Interviewer: A methionine sits in a loop of our target, a VOC family protein from Paenibacillus, with two loops of a nanobody binder reaching toward it. Both chains are numbered sequentially, without antibody numbering.

The target: MEFHHIGMAVNNIKQYYNNYLMLFGFNEITPIKILESQKVKIAYAINNQGVKIELIEALDETSPAYNVLRRRNGGLYHLGFTTPELLKDIEMLKQIGFRVVSLGEDVAFLLAPTMELYELVED

The starting binder: QVQLQESGGGLVQPGGSLRLSCAASGRLPDDAVASWFRQAPGKEREFVAVAIFIRDIIFYADSVQGRFTVSRDDAKNTVYLQMNSLKPEDTAVYYCAILIRVGNTPWIEYWGQGTQVTVSA

Co-folded model of the target and the binder:
């Protein structure tokens, strides 16, 4: 598994990027993409070391990110990793106390024993 | 030991709404994870939703996204599933599950007995 991104829920992608992340060396941002299945907008803010922050804006109250925005005013949401063997890594993580909370074809979300959310993306 | 009781099922017309309740016999930990599953006749049990309330994160199955919402009332130790814009394909027995982990123990799963939802003209 390799580190890919930090997911962060924000009220407005462009405002958060321009007001805060640019001050910390995130000088590149990808185009905003709508993920209709999760009811979110996303963009990656990228620094000169290749660190990616996934900025996640909820489209409406049906988004998984909505309550993070409404109740906490946003914040760190998940850690994202790539894996060549998604199902194998899921089984290993379950043995050490992770719980699968969402499973798609090439993406899984797992809850760590410490209640941190992990995303695995098969590459 | 936690005992779970679902209620709020019934017969409803397409486009209608129901609210299911999952009442726990005692206080749930703040970090309990709540899930809803359903099983239609002759089919395997399918995931509906999971709520990680301590993180304010909720995942929904694609088939219910935008129509169903999960919530809880801590004072009543009850988890809810609000079902709107109901379709005949939502007909199933709905199950509540609560997952609890204390320290380094494995996840402990508690299940309700289920409540029938029927969506028919």
């Amino acid at each position: 598994m390799e580190f890919h991104h930090i997911g962060m829920a924000v009220n407005n992608i462009k405002q958060y990027y321009n007001n805060y992340l640019m001050l910390f060396g995130f000088n590149e941002i990808t185009p905003i993409k709508i993920l209709e299945s999760q009811k979110v907008k996303i963009a990656y803010a990228i620094n000169n070391q290749g660190v990616k922050i996934e900025l996640i804006e909820a489209l409406d109250e049906t988004s998984p990110a909505y309550n993070v925005l409404r109740r906490r005013n946003g914040g760190l949401y998940h850690l994202g990793f790539t894996t060549p063997e998604l199902l194998k890594d899921i089984e290993m993580l379950k043995q050490i106390g992770f719980r699968v909370v969402s499973l798609g074809e090439d993406v899984a979300f797992l809850l760590a024993p410490t209640m941190e959310l992990y995303e695995l993306v098969e590459d | 030991q936690v005992q779970l009781q679902e209620s709020g099922g019934g017969l409803v017309q397409p486009g209608g709404s129901l609210r299911l309740s999952c009442a726990a016999s005692g206080r749930l930990p703040d970090d309990a994870v709540a899930s809803w599953f359903r099983q239609a006749p002759g089919k395997e049990r399918e995931f509906v939703a999971v709520a990680i309330f301590i993180r304010d994160i909720i995942f929904y199955a694609d088939s219910v996204q935008g129509r169903f919402t999960v919530s809880r009332d801590d004072a009543k130790n009850t988890v809810y599933l609000q079902m709107n814009s109901l379709k005949p394909e939502d007909t199933a027995v709905y199950y509540c599950a609560i997952l609890i982990r204390v320290g380094n123990t494995p996840w402990i799963e508690y299940w309700g007995q289920g409540t029938q939802v029927t969506v028919s003209a």

What kind of evidence do we have?

Designer: Every complex is modelled, and every binding outcome is a prediction, not a measurement. Each candidate is compared with the parent sequence, the best design so far. Changes are always in the binder, and the residues they touch belong to the target.

Interviewer: Start with R55Y and I58V in CDR2. Arg55 hydrogen-bonds to the backbone of that methionine, Met115, and forms a salt bridge with Glu116, while Ile58 grazes Pro64 and Asn67. True or false: the pair weakens predicted binding.

Designer: True, by a wide margin, so the parent sequence stays. The candidate has no reliably modelled pose, leaving no contacts to interpret and no way yet to separate the changes.

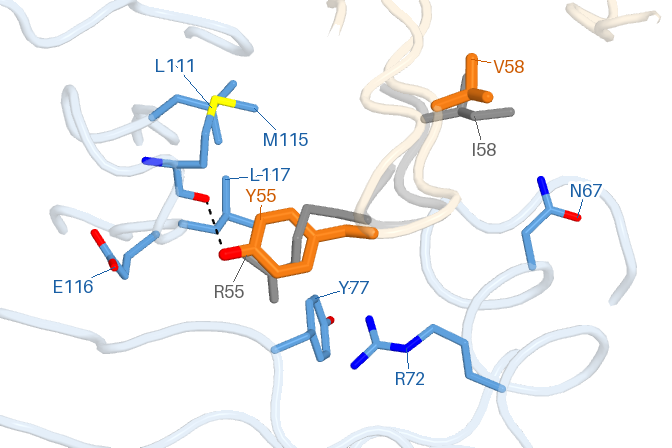
R55Y and I58V near target Asn67, Met115 and Glu116, with old side chains gray, new ones orange and target residues blue. In every panel, a dashed line is a polar contact in that particular model; the description keeps to bonds found in a majority of the models.

Interviewer: In CDR3, Arg101 rests against Pro113. Does R101P leave predicted binding better or worse?

Designer: Better, and it enters the parent sequence. Proline keeps the Pro113 contact, although the binder's Arg55 loses its salt bridge. Proline restricts the backbone, so it may steady the loop in a useful shape.

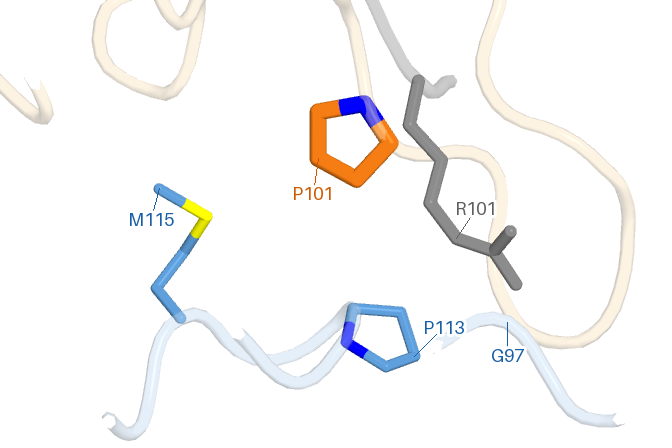
R101P beside target Gly97, Pro113 and Met115.

Interviewer: P101Y replaces that proline against Pro113. Sort it: stronger, weaker or no change?

Designer: Weaker in the prediction, so proline stays. Tyrosine also meets Pro113, and the binder's Trp107 gains Met115. Since all three residues reach Pro113, backbone shape probably matters more than that contact.

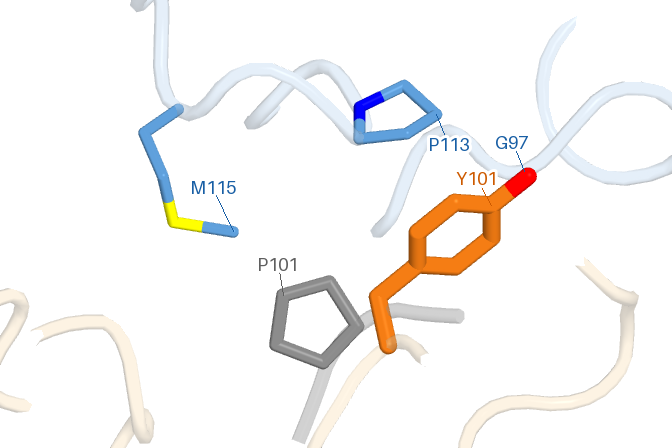
P101Y beside target Gly97, Pro113 and Met115.

Interviewer: Next come V33Y and R55L. Val33, in CDR1, brushes Leu111 and Met115. Arg55 now lies against Met115 and hydrogen-bonds to the backbones of Leu76, Tyr77 and Met115. True or false: modelled binding weakens.

Designer: True, and both are dropped. Tyr33 gains a hydrogen bond to the target's Arg99 and packs against it and Leu111, but Leu55 only skims the surface. Leucine's side chain cannot hydrogen-bond, which may cost more than tyrosine adds.

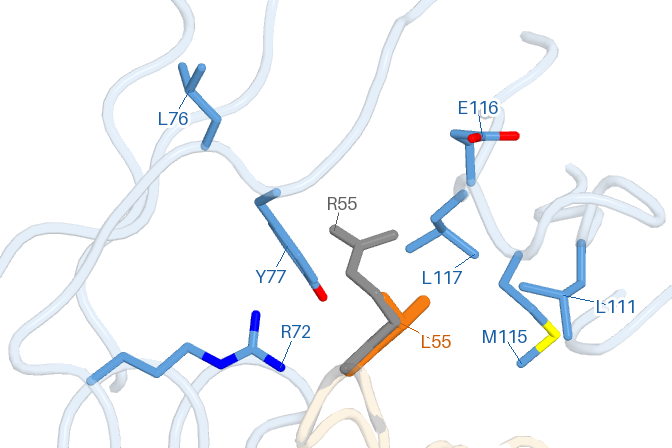
R55L among target Leu76, Tyr77 and Met115.

Interviewer: The binder's Leu99, in CDR3, leans on the target's Arg99. Is L99W predicted to be better or worse?

Designer: Worse, so leucine remains. Tryptophan touches the same arginine. The binder's Val33 and Trp107 gain Met115, while Ile54 and Arg55 lose their packing there and Ile52 leaves Val101. In this parent sequence, the larger ring may unsettle CDR2.

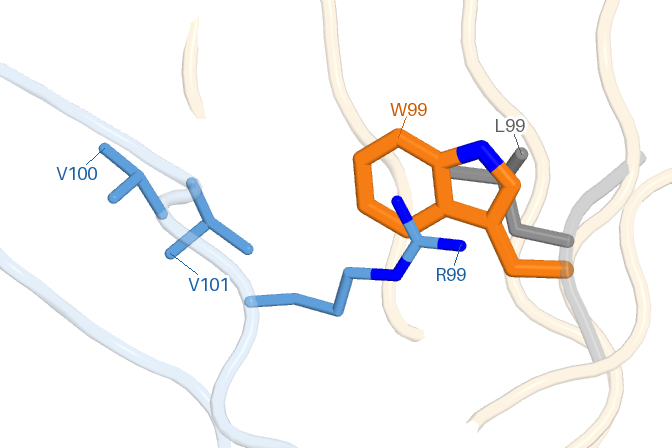
L99W beside target Arg99, Val100 and Val101.

Interviewer: Take D31Y with P106K. Asp31, in CDR1, touches Met115, and Pro106, in CDR3, has no lasting contact. Stronger, weaker or unchanged?

Designer: Predicted stronger, and both carry forward. Tyr31 keeps the Met115 contact, Lys106 makes no stable one, and the binder's Val33 and Pro101 now reach Met115 too. A neutral residue may suit methionine better than aspartate does, but neither change can take the credit alone.

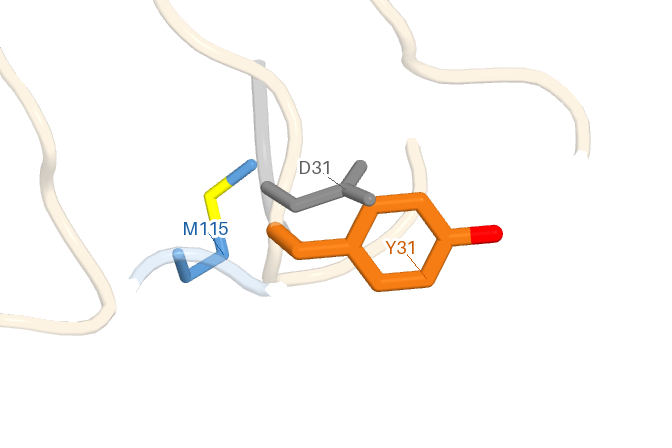
D31Y beside target Met115.

Interviewer: Now V50I and D56Y, both in CDR2. Val50 meets Val101. Asp56 packs against Asn67, forms salt bridges with Arg71 and Arg72, and shares a backbone hydrogen bond with Val68. True or false: predicted binding weakens.

Designer: True, so neither is kept. Ile50 still meets Val101. Tyr56 lies against Asn67 and both arginines, but the salt bridges and backbone bond vanish, and the binder's Arg55 sits near the like-charged Arg72. Losing the negative charge is the likelier cause.

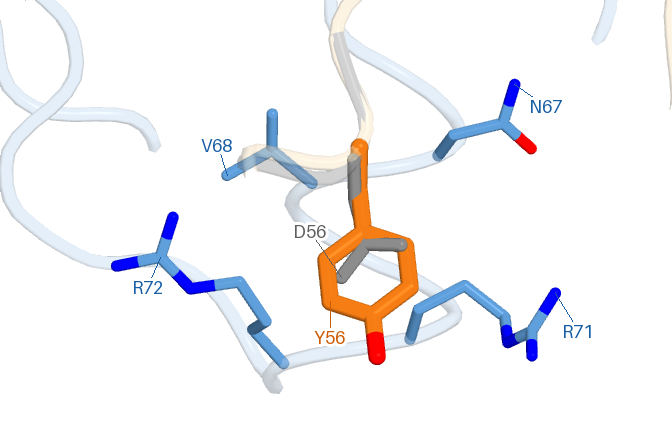
D56Y facing target Asn67, Val68, Arg71 and Arg72.

Interviewer: Consider I58V alone, where isoleucine hardly reaches Pro64 and Asn67. Better or worse?

Designer: Neither; modelled binding looks about equal, and the parent sequence stands. Valine grazes the same residues, so one carbon fewer seems to matter little at this edge.

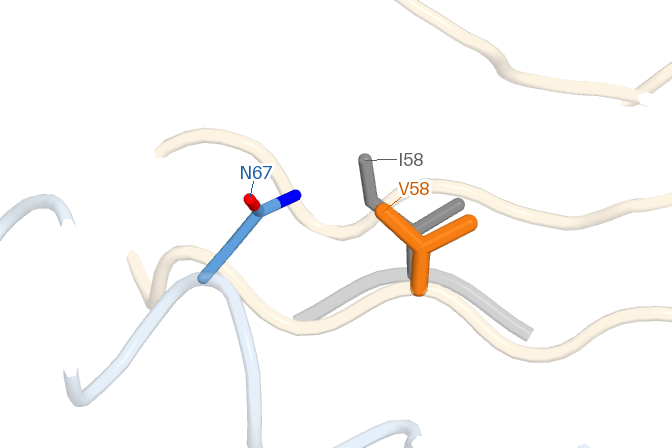
I58V near target Asn67.

Interviewer: Then F59V with N104Y. Phe59, in CDR2, contacts Pro64, Val101, Ser102, Phe109 and Leu117. Asn104, in CDR3, skims Ile96, Pro113 and Thr114. Stronger, weaker or unchanged?

Designer: Predicted far weaker, and both are discarded. Tyr104 settles against Thr114, but Val59 reaches only Val101. Valine is probably too small to cover this largely hydrophobic patch, though the changes are not separated.

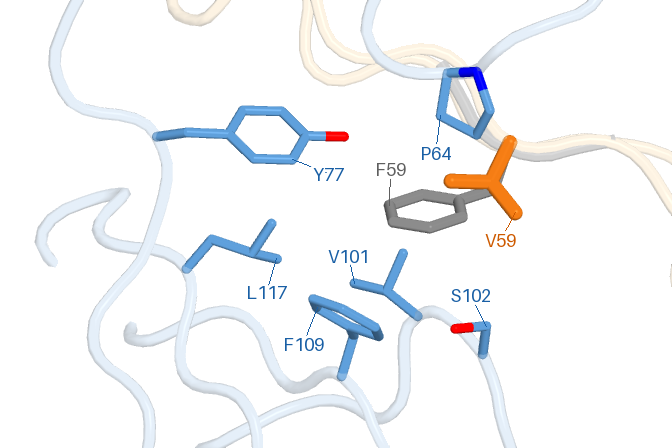
F59V facing target Pro64, Val101, Ser102, Phe109 and Leu117.

Interviewer: Here is R55Y by itself. Arg55 has its bonds to the Leu76, Tyr77 and Met115 backbones, its packing on Met115 and, again, the Glu116 salt bridge. True or false: modelled binding weakens.

Designer: True, and greatly, so arginine stays. Tyrosine keeps only the Met115 bond and packing, and the binder's Asp56 loses its packing against Arg72. Arginine's branched tip can donate hydrogen bonds to several backbone carbonyls at once, which tyrosine cannot match. This change probably also explains the first candidate's result.

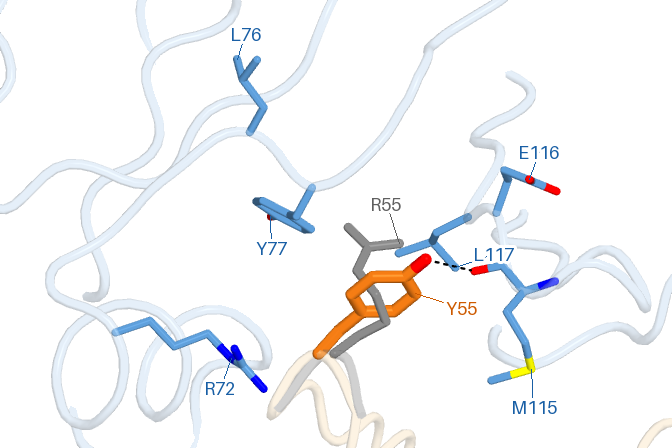
R55Y among target Leu76, Tyr77, Met115 and Glu116.

Interviewer: What about Y31N with L99W? Tyr31 touches Met115, and the binder's Leu99 touches the target's Arg99. Better or worse?

Designer: Better in the prediction, and both join the parent sequence. Each keeps its partner. The binder's Trp107 regains Leu111, and framework Gln65 adds contact with Lys39 and a hydrogen bond to Thr62. L99W alone was unfavorable earlier, so its effect may depend on its surroundings, or Asn31 may supply the gain. The contacts don't settle which.

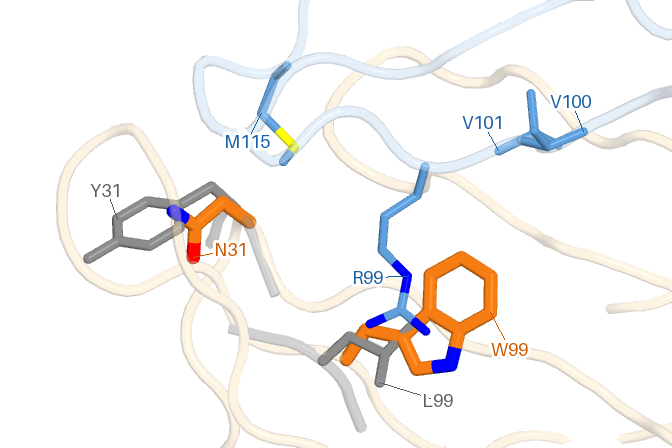
L99W and Y31N near target Arg99, Val101 and Met115.

Interviewer: For R55W, arginine again starts out bonded to the Leu76, Tyr77 and Met115 backbones and packed on Met115. Which bin: stronger, weaker or no change?

Designer: Weaker, as modelled, and it is not kept. Tryptophan lies against Arg72 and retains only the Met115 hydrogen bond, while the binder's Asp56 loses its Arg72 salt bridge. Bulk apparently cannot replace arginine's spread of donors.

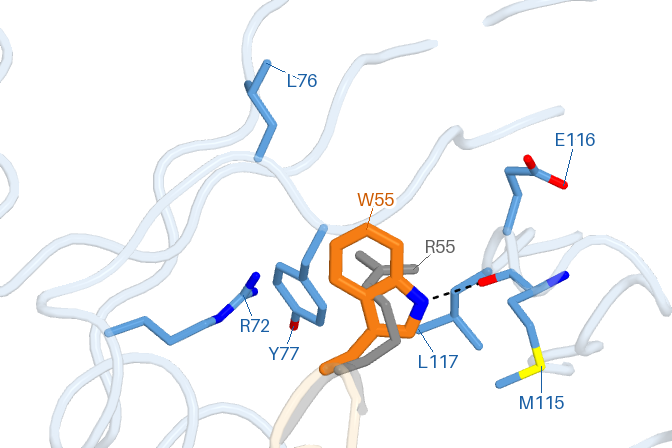
R55W among target Arg72, Leu76, Tyr77 and Met115.

Interviewer: R55Q replaces that same arginine, paired with W99L, where tryptophan rests on the target's Arg99. True or false: predicted binding weakens.

Designer: True, so the parent sequence holds. Leu99 keeps the arginine contact. Gln55 bonds to Arg72 through its own backbone and to the Met115 backbone, but misses Leu76 and Tyr77. That fits the other replacements at 55, although W99L may contribute.

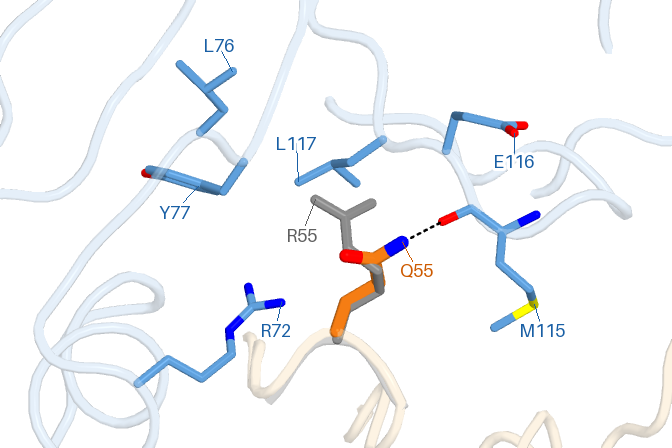
R55Q among target Arg72, Leu76, Tyr77 and Met115.

Interviewer: Pair W99L with T105V instead. Trp99 contacts the target's Arg99, and Thr105, in CDR3, packs against Ile96. Better or worse?

Designer: Predicted worse, and both are set aside. Leucine still meets the arginine, but Val105 only brushes Ile96, Gly97 and Pro113, and the binder's Gln65 loses a hydrogen bond to Thr62. Threonine's hydroxyl might help position the loop, or the missing tryptophan might be responsible.

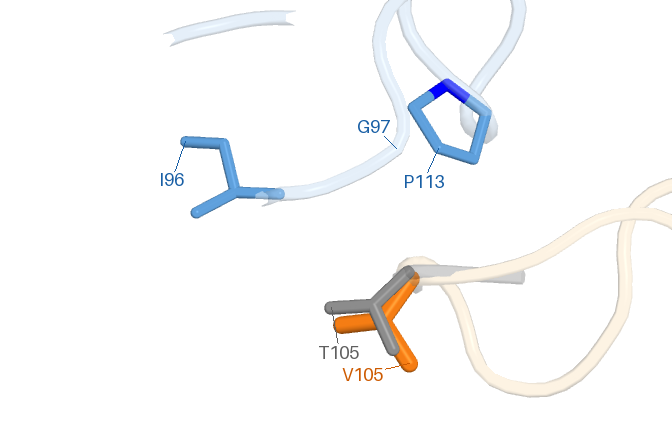
T105V near target Ile96, Gly97 and Pro113.

Interviewer: Take I57L with G103Y. Ile57, in CDR2, nestles against Pro64, Val68, Tyr77 and Leu117, while Gly103, in CDR3, just reaches Pro113. Stronger, weaker or unchanged?

Designer: Predicted weaker, so neither carries forward. Leu57 loses Pro64, Tyr103 finds no lasting partner, and the binder's Gln65 again loses that bond to Thr62. Isoleucine's branching may fit better, or the loop may need glycine's flexibility.

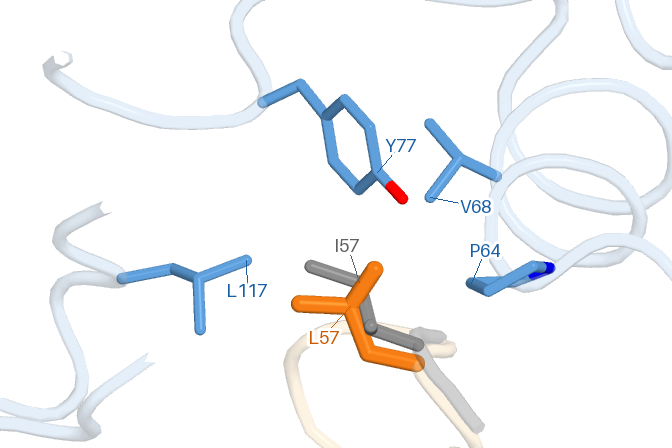
I57L among target Pro64, Val68, Tyr77 and Leu117.

Interviewer: Which design comes out best overall?

Designer: The one carrying D31N, L99W, R101P and P106K relative to the start. It is predicted to bind far better, with a confidently modelled interface.

Its sequence: QVQLQESGGGLVQPGGSLRLSCAASGRLPDNAVASWFRQAPGKEREFVAVAIFIRDIIFYADSVQGRFTVSRDDAKNTVYLQMNSLKPEDTAVYYCAIWIPVGNTKWIEYWGQGTQVTVSA

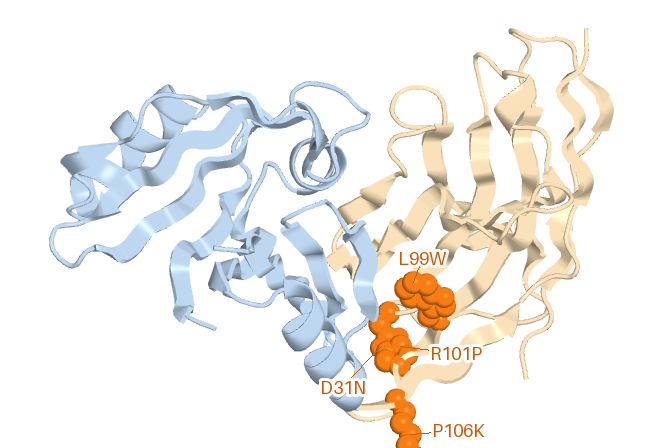
The final complex, with the target pale blue, the binder pale orange and side chains that differ from the start as orange spheres.

Interviewer: So what does this target want from a binder?

Designer: The predictions favor a CDR2 that combines polar anchors with hydrophobic packing. Arginine at 55 has the clearest support, bonding to the target backbone at Leu76, Tyr77 and Met115. On evidence from paired changes, they also favor aspartate at 56 facing Arg71 and Arg72, isoleucine at 57 against Val68 and Tyr77, and a broad aromatic at 59 over Val101, Phe109 and Leu117.

In CDR3, they favor proline at 101 beside Pro113 and Met115. The binder's Trp99, Trp107 and Glu109 gather around the target's Arg99, though Trp99's benefit is uncertain and the other two are never varied. Both improvements at position 31 involve neutral residues beside Met115, each with a second change.

The predictions argue against replacing Arg55, removing the charge at 56, shrinking 59, or assuming that a larger aromatic side chain helps simply because it reaches the target.